A minibinder against 4-carboxymuconolactone decarboxylase

A tryptophan is the most distinctive residue of this site on 4-carboxymuconolactone decarboxylase, a largely helical surface that mixes nonpolar and charged side chains with short loops. The binder is a helical protein of 93 residues. All structures and binding effects described here are computed, not measured.

Target sequence: MDEKQRYDAGMQVRRAVLGDAHVDRSLEKLNDFNGEFQEMITRHAWGDIWTRPGLPRHTRSLITIAMLIGMNRNDELKLHLRAAANNGVTRDEIKEVLMQSAIYCGIPAANATFHMAESVWDELGVESRQQ

Starting binder: SLSKEERAARLREQIKATVARLEEQAKAGQPPGATRENGYRLWDLLARFRRALRELGYSDEQVQALVDDALEGFDRYLAAREAYLARREARRQ

Structure prediction before any mutation:
């Protein structure tokens, strides 16, 4: 498998996980400084890790969310909460990860993530986006 | 005791019904907050549908095509919601 094939396969997964609109915006920001790094992410994260058969797509999404809560990476956490439905993660499963995180990441981090998840769901066009 | 195929078909119909309810609520001028529970339901149904389709062995491309088909009418909901917000904005002037 050549590097182009690996890149193309990784990009298909990246779009399936994060959504086309997000990926299109990210591609618009490519430049000669960040381009090689973004290609590396596409091949290795999306092409190599997210495609491994040992865990289903939705489980990988739950694990990723849990790690981002613990690392206090709020921008990436919000991105992956938005992406969770693309990955087949249910609202009940997000609740379970947040309950678990209260014990192992701390109650303030879990509480903030509950509010963030509700904000994400409100953005789906069914709650006021006039703000 | 539903088969995997029957569960996916049921989820598809639930998505279509929810989209139809959202469109009708927006056309009736209901404020977006009144549709909040249907939006949460749609998010959850789409997640379950994507999972069910992957469990049936569909590729990511096939999953997206089936999701897009089930979401027929969602663009009309968004347009109706946008029209409602535009009328509200005009009244503030």
């Amino acid at each position: 498998m050549d590097e182009k094939q690996r890149y193309d396969a990784g990009m298909q997964v990246r779009r399936a996980v994060l959504g086309d609109a997000h990926v299109d915006r990210s591609l618009e920001k490519l430049n000669d400084f960040n381009g090689e790094f973004q290609e590396m992410i596409t091949r290795h994260a999306w092409g190599d890790i997210w495609t491994r058969p040992g865990l289903p797509r939705h489980t990988r999404s739950l694990i990723t969310i849990a790690m981002l809560i613990g690392m206090n990476r709020n921008d990436e956490l919000k991105l992956h909460l938005r992406a969770a439905a693309n990955n087949g993660v249910t609202r009940d499963e997000i609740k379970e990860v947040l309950m678990q995180s209260a014990i192992y990441c701390g109650i303030p981090a879990a509480n903030a993530t509950f509010h963030m998840a509700e904000s994400v769901w409100d953005e789906l066009g069914v709650e006021s986006r006039q703000q | 005791s539903l088969s995997k195929e029957e569960r996916a078909a049921r989820l598809r119909e639930q998505i279509k019904a929810t989209v139809a309810r959202l469109e009708e609520q927006a056309k009736a001028g209901q404020p977006p907050g009144a549709t909040r529970e249907n939006g949460y339901r749609l998010w959850d149904l789409l997640a379950r549908f994507r999972r069910a389709l992957r469990e049936l062995g569909y590729s990511d491309e096939q999953v997206q095509a089936l999701v897009d088909d089930a979401l027929e009418g969602f663009d009309r909901y968004l347009a109706a919601r946008e029209a409602y917000l535009a009328r509200r904005e005009a009244r503030r002037q």

In the starting model, the binder's second helix runs across the site. Its Trp43 lies against the target's Trp121, Ala84, Ala85, Thr90, Arg91, Ile94 and Leu124. Binder residues Arg36, Arg51 and Asp60 form salt bridges with the target's Asp122, Glu93 and Arg57, respectively. Each mutant is made from the best design so far and compared with it, and edits always refer to the binder.

(1) W43Y with R50N is predicted to boost binding. Binder Tyr43 keeps the tryptophan's packing, except against target Ile94, and adds hydrogen bonds to the backbone of target Ala85 and Val89. Binder Asn50 stays against target Asn86 and also bonds to the Ala85 backbone. Nearby, binder Asp44 gains a salt bridge with target Arg91, and binder Ala47 reaches target Val89 and Thr90. Better pairing with backbone groups probably contributes, although neither edit can be credited alone. Both are carried forward.

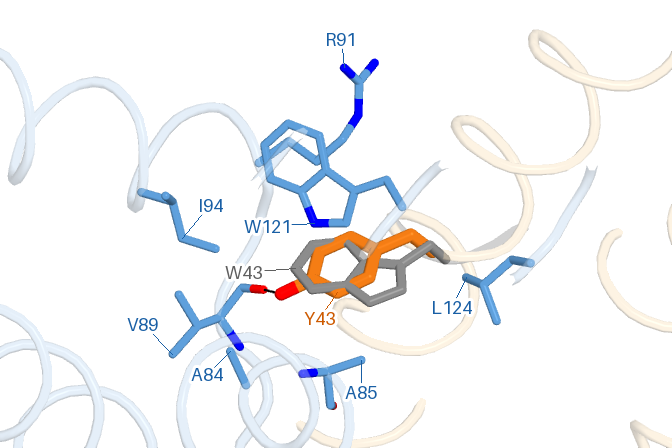
W43Y, with the old side chain in gray, the new one in orange and target residues, including Ala85, Val89 and Trp121, in blue. The close-ups each come from a single predicted structure, whose polar contacts are dashed; the text counts only contacts that most of the models share.

(2) R48E with D60Q gives a large predicted loss. No reliable complex emerges, so the new contacts are unknown. Binder Arg48 originally touches target Thr90, while binder Asp60 rests on target Ala16 and pairs with Arg57. Neutral glutamine cannot form that salt bridge, though the charge reversal at position 48 may also matter.

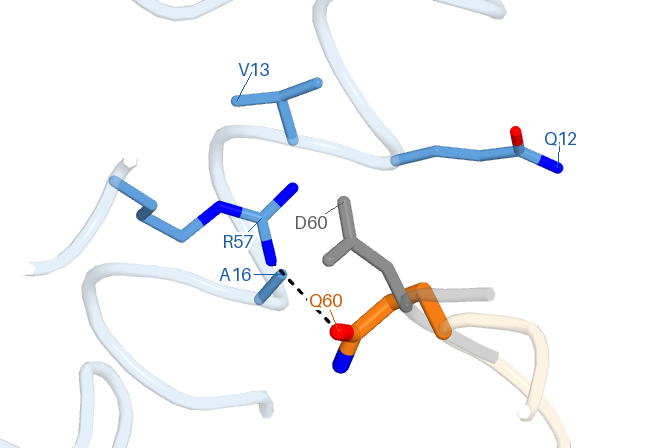
D60Q beside target Gln12, Val13, Ala16 and Arg57.

(3) With D60N and E82H, the modelled interface deteriorates sharply. Binder Asn60 still touches target Ala16, but its salt bridge to Arg57 becomes a hydrogen bond. Binder Arg51 loses its packing on target Gly88, and binder Arg54 its bond to the target's Asn86 backbone. Position 82 has no steady contact before or after. As with glutamine, the missing negative charge at 60 is a plausible cause.

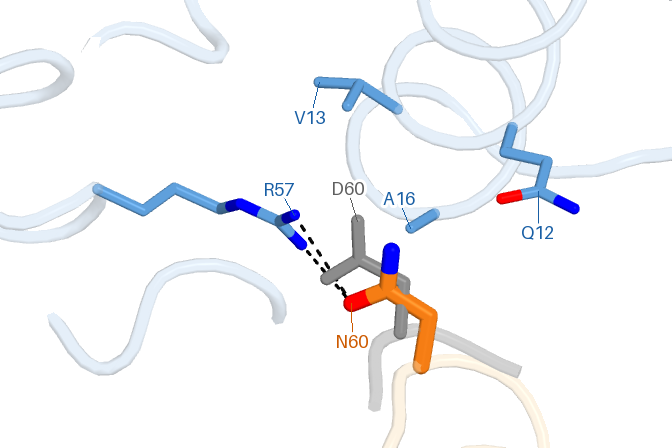
D60N with target Ala16 and Arg57.

(4) A47H with Y77L is expected to hurt badly, and the binder cannot be placed with confidence. Binder Ala47 fits against target Ala85, Gly88, Val89 and Thr90, where a histidine ring may lack room. Binder Tyr77 only grazes the target's Leu124 to Val126, but its replacement cannot be ruled out as a cause.

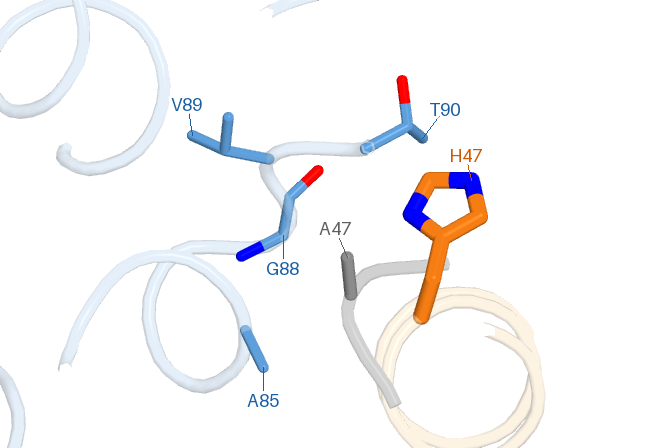
A47H against target Ala85, Gly88, Val89 and Thr90.

(5) Y43R with R51L is predicted to diminish binding greatly. No dependable arrangement is found. Arginine replaces the binder's ring beside target Trp121 and Leu124 with a flexible, charged chain. Leucine at 51 can supply neither the salt bridge to target Glu93 nor the side-chain hydrogen bonding of arginine near Gly88. Either change could be responsible.

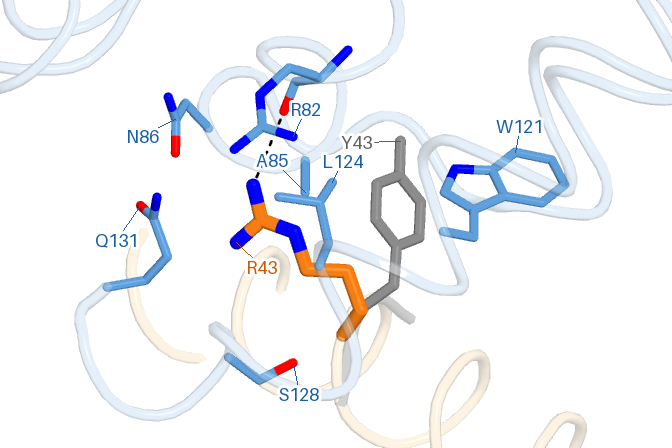
Y43R with target Ala85, Asn86, Trp121 and Leu124.

(6) A large predicted loss follows D44M with R54W, and the binder's position becomes uncertain. Methionine lacks the carboxylate with which binder Asp44 engages both the side chain and backbone of target Arg91. Binder Arg54 lies against target Arg57 despite their like charges and bonds to the Asn86 backbone; tryptophan may be too bulky there.

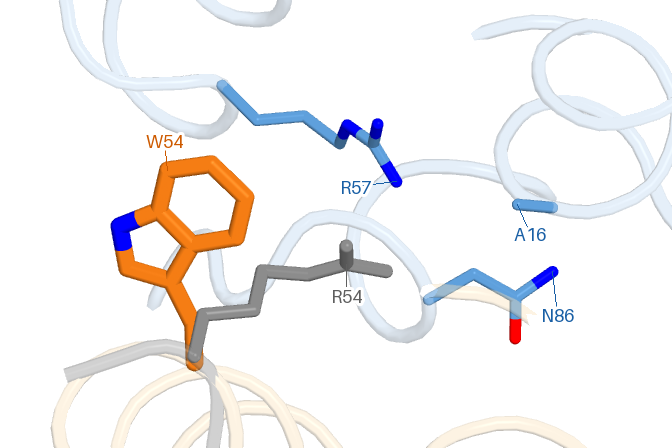
R54W near target Ala16, Arg57 and Asn86.

(7) R51F with E82D is expected to hurt. Binder Phe51 retains contact with target His58 but gives up the Glu93 salt bridge and both the packing and backbone bond at Gly88. Position 82 remains without a steady partner, so the lost polar interactions at 51 are the likelier explanation.

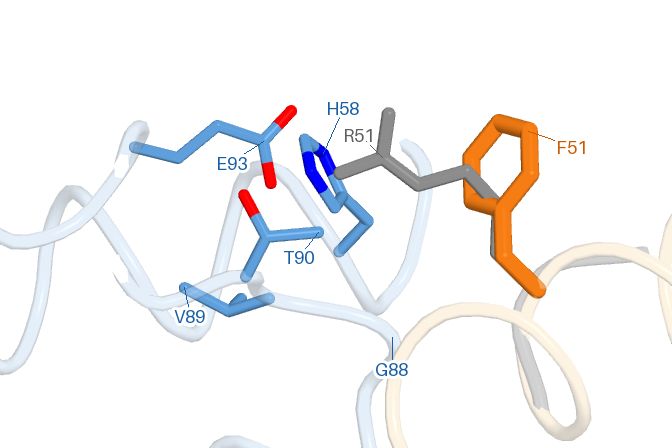
R51F with target His58, Gly88 and Glu93.

(8) Under R54V and Y77W, the modelled interface deteriorates severely. Binder Val54 no longer reaches target Arg57 or Asn86, while binder Trp77 settles against target Gly125. Binder Arg51 exchanges packing on target His58 for a hydrogen bond, and binder Tyr40 loses its bond to target Asp122. Valine's short reach and poor helix propensity may both contribute.

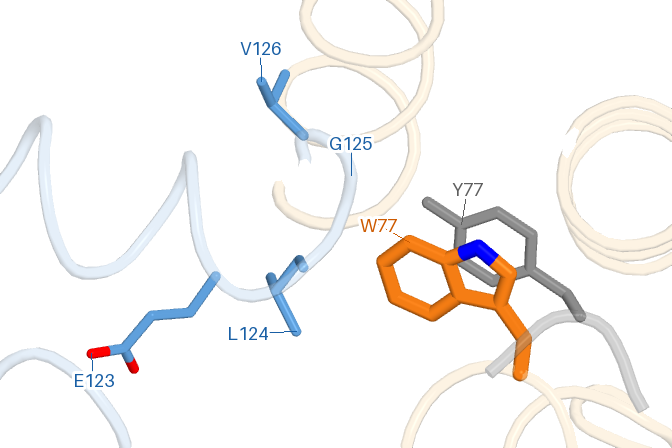
Y77W beside target Glu123, Leu124, Gly125 and Val126.

(9) Y43H with R81M is predicted to diminish binding. Binder His43 keeps much of the packing and bonds to target Trp121 and the Val89 backbone, but loses Leu124 and the Ala85 backbone bond. Binder Met81 still touches target Val126 without arginine's bond to the Glu123 backbone. Binder Arg36 gains a salt bridge to target Glu118, whereas the links from binder Tyr40 to target Asp122 and, by charge, from binder Asp44 to target Arg91 lapse. The smaller ring may fill its space less well.

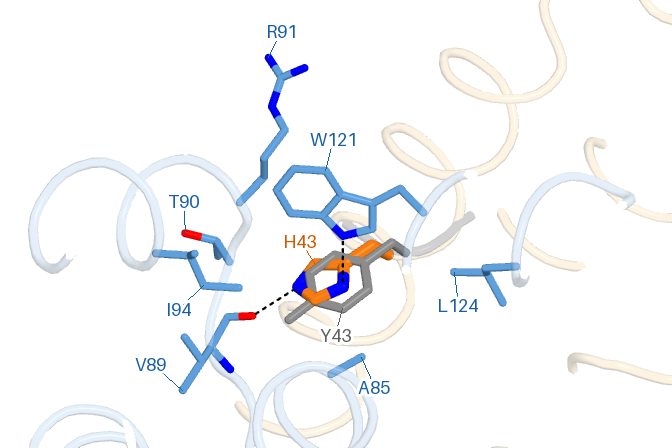
Y43H among target Ala85, Val89, Trp121 and Leu124.

(10) G39E with R81V produces a large predicted loss, leaving no trustworthy model of the complex. Binder Gly39 just brushes target Leu124 and Gly125, and a glutamate could crowd them. Valine at 81 cannot reproduce arginine's hydrogen bond to the target's Glu123 backbone.

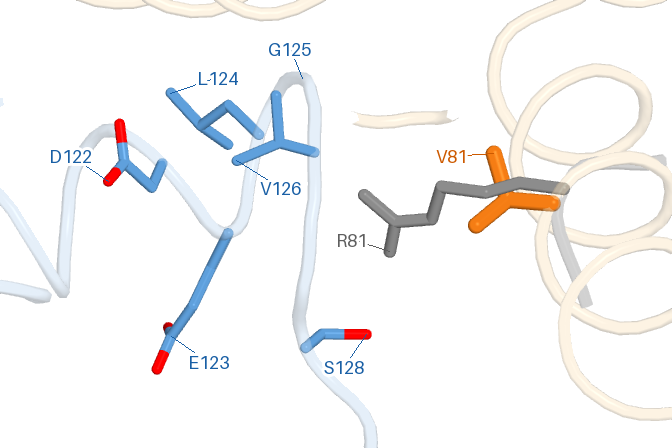
R81V, laid onto the earlier design's pose, near target Glu123, Gly125 and Val126.

(11) G33M with R51Y is expected to hurt considerably. Binder Met33 makes only glancing contact with target Val126 and Glu127, where glycine had nothing steady. Binder Tyr51, like phenylalanine, keeps target His58 alone, so its hydroxyl does not appear to substitute for arginine at Gly88 or Glu93. Binder Tyr40 also loses its bond to target Asp122.

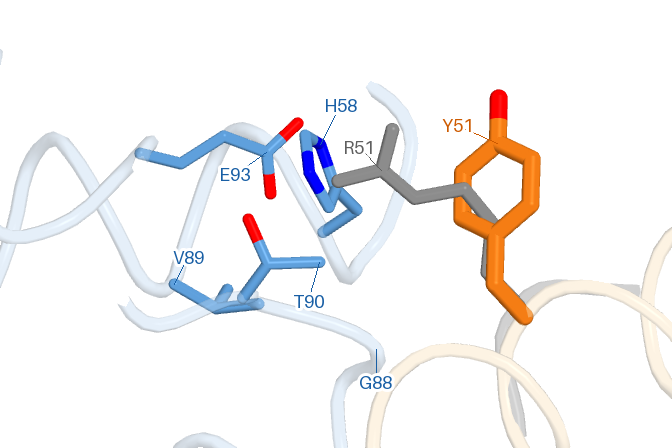
R51Y with target His58, Gly88 and Glu93.

(12) G39W with Y43N is predicted to diminish binding steeply, and no convincing complex results. Tryptophan adds bulk where the binder's glycine passes target Leu124 and Gly125, while asparagine removes the ring packed against target Trp121. Crowding at one position and a gap at the other are both plausible.

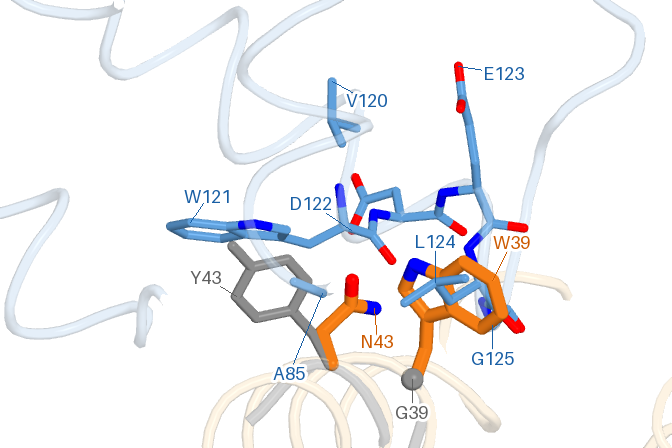
Y43N and G39W, laid onto the earlier design's pose, near target Ala85, Trp121, Leu124 and Gly125.

(13) With R36A and E82R, the modelled interface deteriorates. Binder Ala36 merely skims target Val126 and Arg129, and the salt bridge to target Asp122 is gone, along with binder Tyr40's bond to the same aspartate. Position 82 again has no steady contact, which points to the loss of Asp122's partners as the cause.

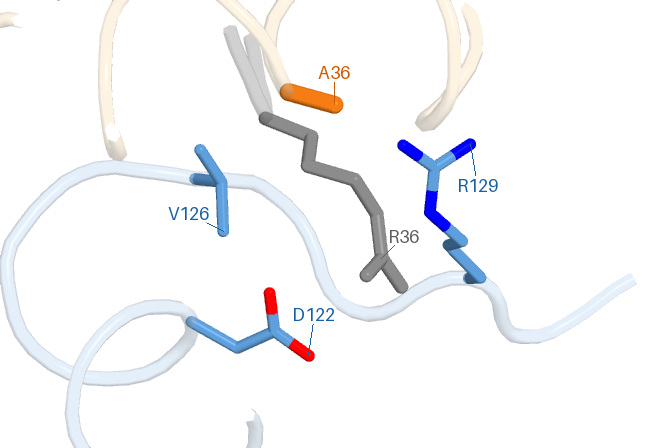
R36A with target Asp122, Val126 and Arg129.

(14) R51H with R81K yields a predicted loss. Binder His51 holds none of arginine's contacts, and binder Lys81 bonds to the target backbone at Gly125 instead of Glu123, leaving Val126. Binder Gln64 gains a bond to the target's Arg15 backbone, but binder Asp68 approaches the like-charged target Asp20, and binder Tyr40 releases target Asp122. Histidine probably lacks the reach and charge that suit position 51.

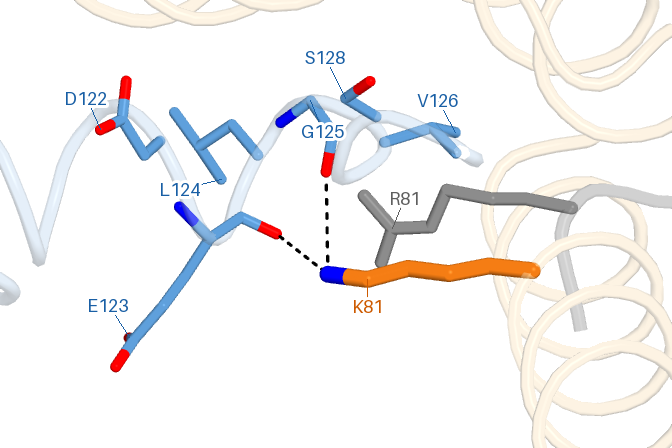
R81K beside target Glu123, Gly125 and Val126.

(15) L22Q with R51I is expected to hurt greatly. Binder Gln22 packs against target Gly125 and bonds to its backbone, where leucine only grazed Leu124. Binder Ile51, however, keeps just the packing on target Gly88. Binder Ala47 loses target Val89 and Thr90, and binder Tyr40 its bond to target Asp122. New contacts elsewhere, including binder Phe74 against target Leu124, apparently do not compensate.

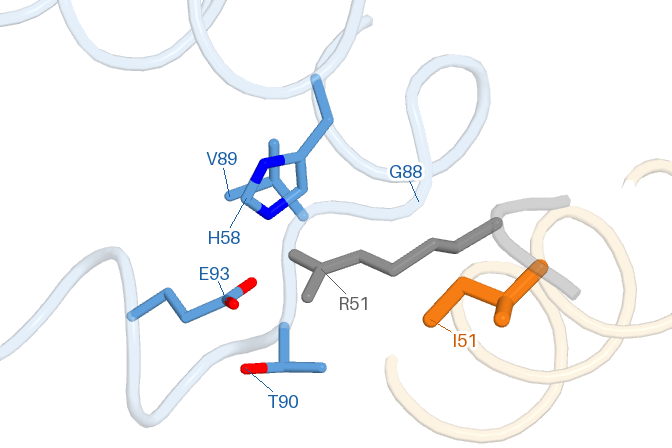
R51I with target His58, Gly88 and Glu93.

(16) R54D with Y77Q is predicted to diminish binding. An aspartate might seem a natural partner for target Arg57, but binder Asp54 makes no steady contact, and neither does binder Gln77. Binder Tyr40 gains packing on target Glu118 while losing its bond to Asp122. Opposite charge seems of little use here without the reach to make contact.

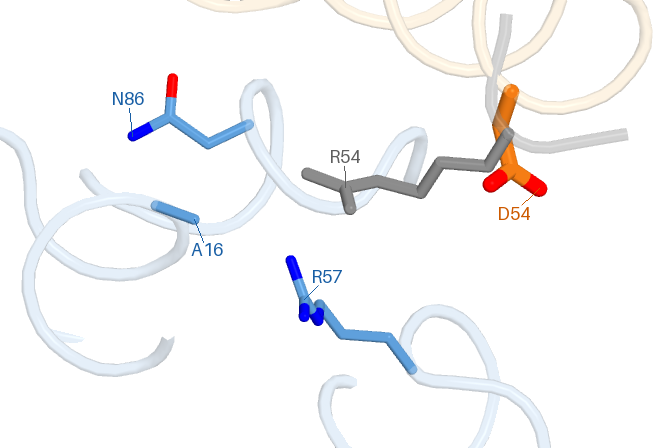
R54D near target Ala16, Arg57 and Asn86.

(17) With E37K and R54L, the modelled interface improves. Binder Leu54 preserves the packing on target Arg57 without the like-charge repulsion, although the bond to the Asn86 backbone is lost. Valine and aspartate also remove that repulsion but lose the packing, so leucine's fit may be what counts. Position 37 has no steady contact either way, yet an indirect contribution remains possible. Both edits are carried forward.

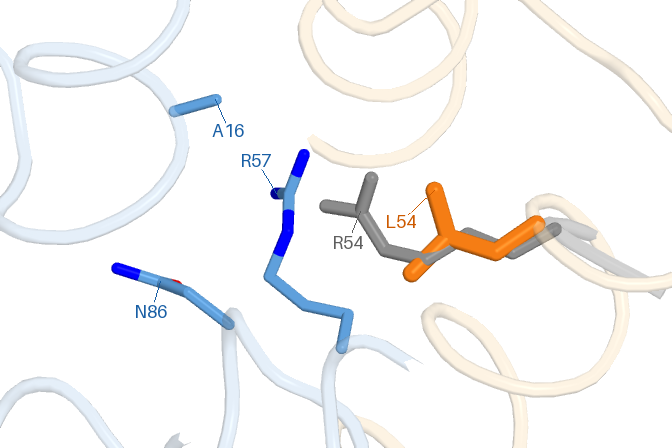
R54L near target Ala16, Arg57 and Asn86.

(18) Q64K with F74Y leaves predicted binding essentially unchanged. Binder Lys64 forms a salt bridge with target Asp20 in place of glutamine's hydrogen bond, but no longer packs on Ala16, which may be an even exchange. Binder Tyr74, like the phenylalanine, only skims the target around Leu124. Neither edit is retained.

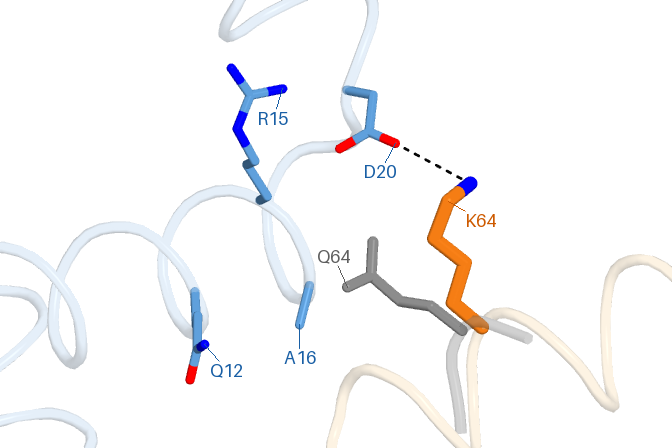
Q64K with target Ala16 and Asp20.

(19) R48L with L85K is expected to make little difference. Binder Leu48 sits more firmly on target Thr90 than arginine does. Binder Lys85 trades leucine's packing on target Glu127 for faint contact with Glu127 and Ser128, forming no salt bridge. These small changes may cancel, and neither is kept.

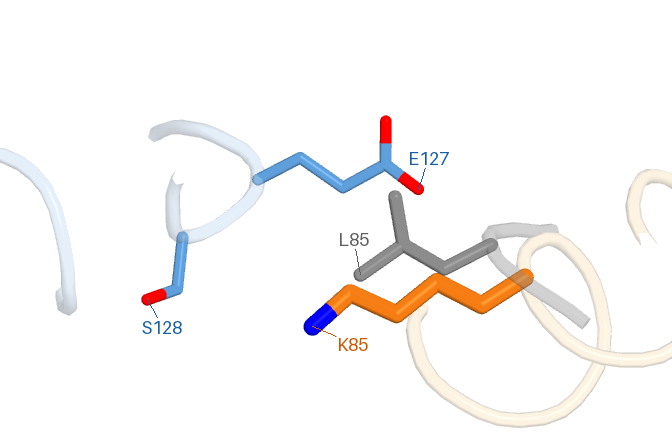
L85K beside target Glu127 and Ser128.

The best design overall is mutant 17, which carries E37K, W43Y, R50N and R54L. Its interface is modelled with confidence and represents a large predicted gain over the start.

Final binder: SLSKEERAARLREQIKATVARLEEQAKAGQPPGATRKNGYRLYDLLARFNRALLELGYSDEQVQALVDDALEGFDRYLAAREAYLARREARRQ

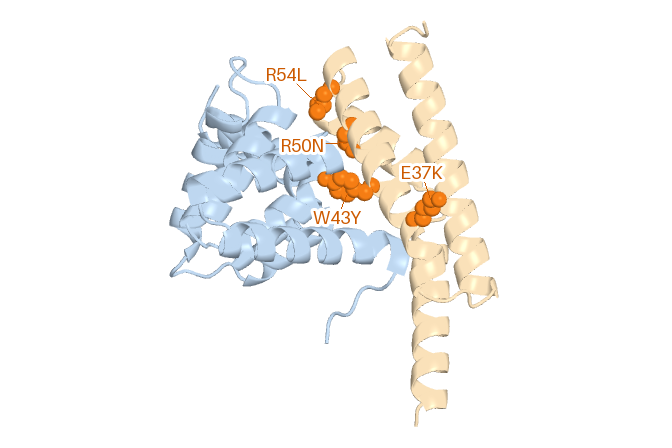
The final complex, with the target in pale blue, the binder in pale orange and side chains that differ from the start as orange spheres.

The predictions favor an interface carried by the binder's second helix, although paired edits make each positional preference an inference. Position 43 suits tyrosine, which packs by target Trp121 and Leu124 while bonding to the Ala85 and Val89 backbone. Small residues suit positions 39 and 47, asparagine suits 50 near target Asn86, and leucine suits 54 against target Arg57. Around these, the models favor matched charges: binder Arg36, supported by Tyr40, at target Asp122; binder Asp44 at target Arg91; binder Arg51 at target Glu93; and, from the third helix, binder Asp60 at target Arg57. In the fourth helix, the binder's Tyr77 and Arg81 bond to the target backbone from Glu123 to Gly125.

The predictions disfavor replacing binder Arg51, neutralizing Asp44 or Asp60, truncating Arg36, adding bulk at 39 or 47, and placing smaller or non-aromatic residues at 43. Positions 48, 64, 74 and 85 appear to tolerate some change, though without predicted benefit.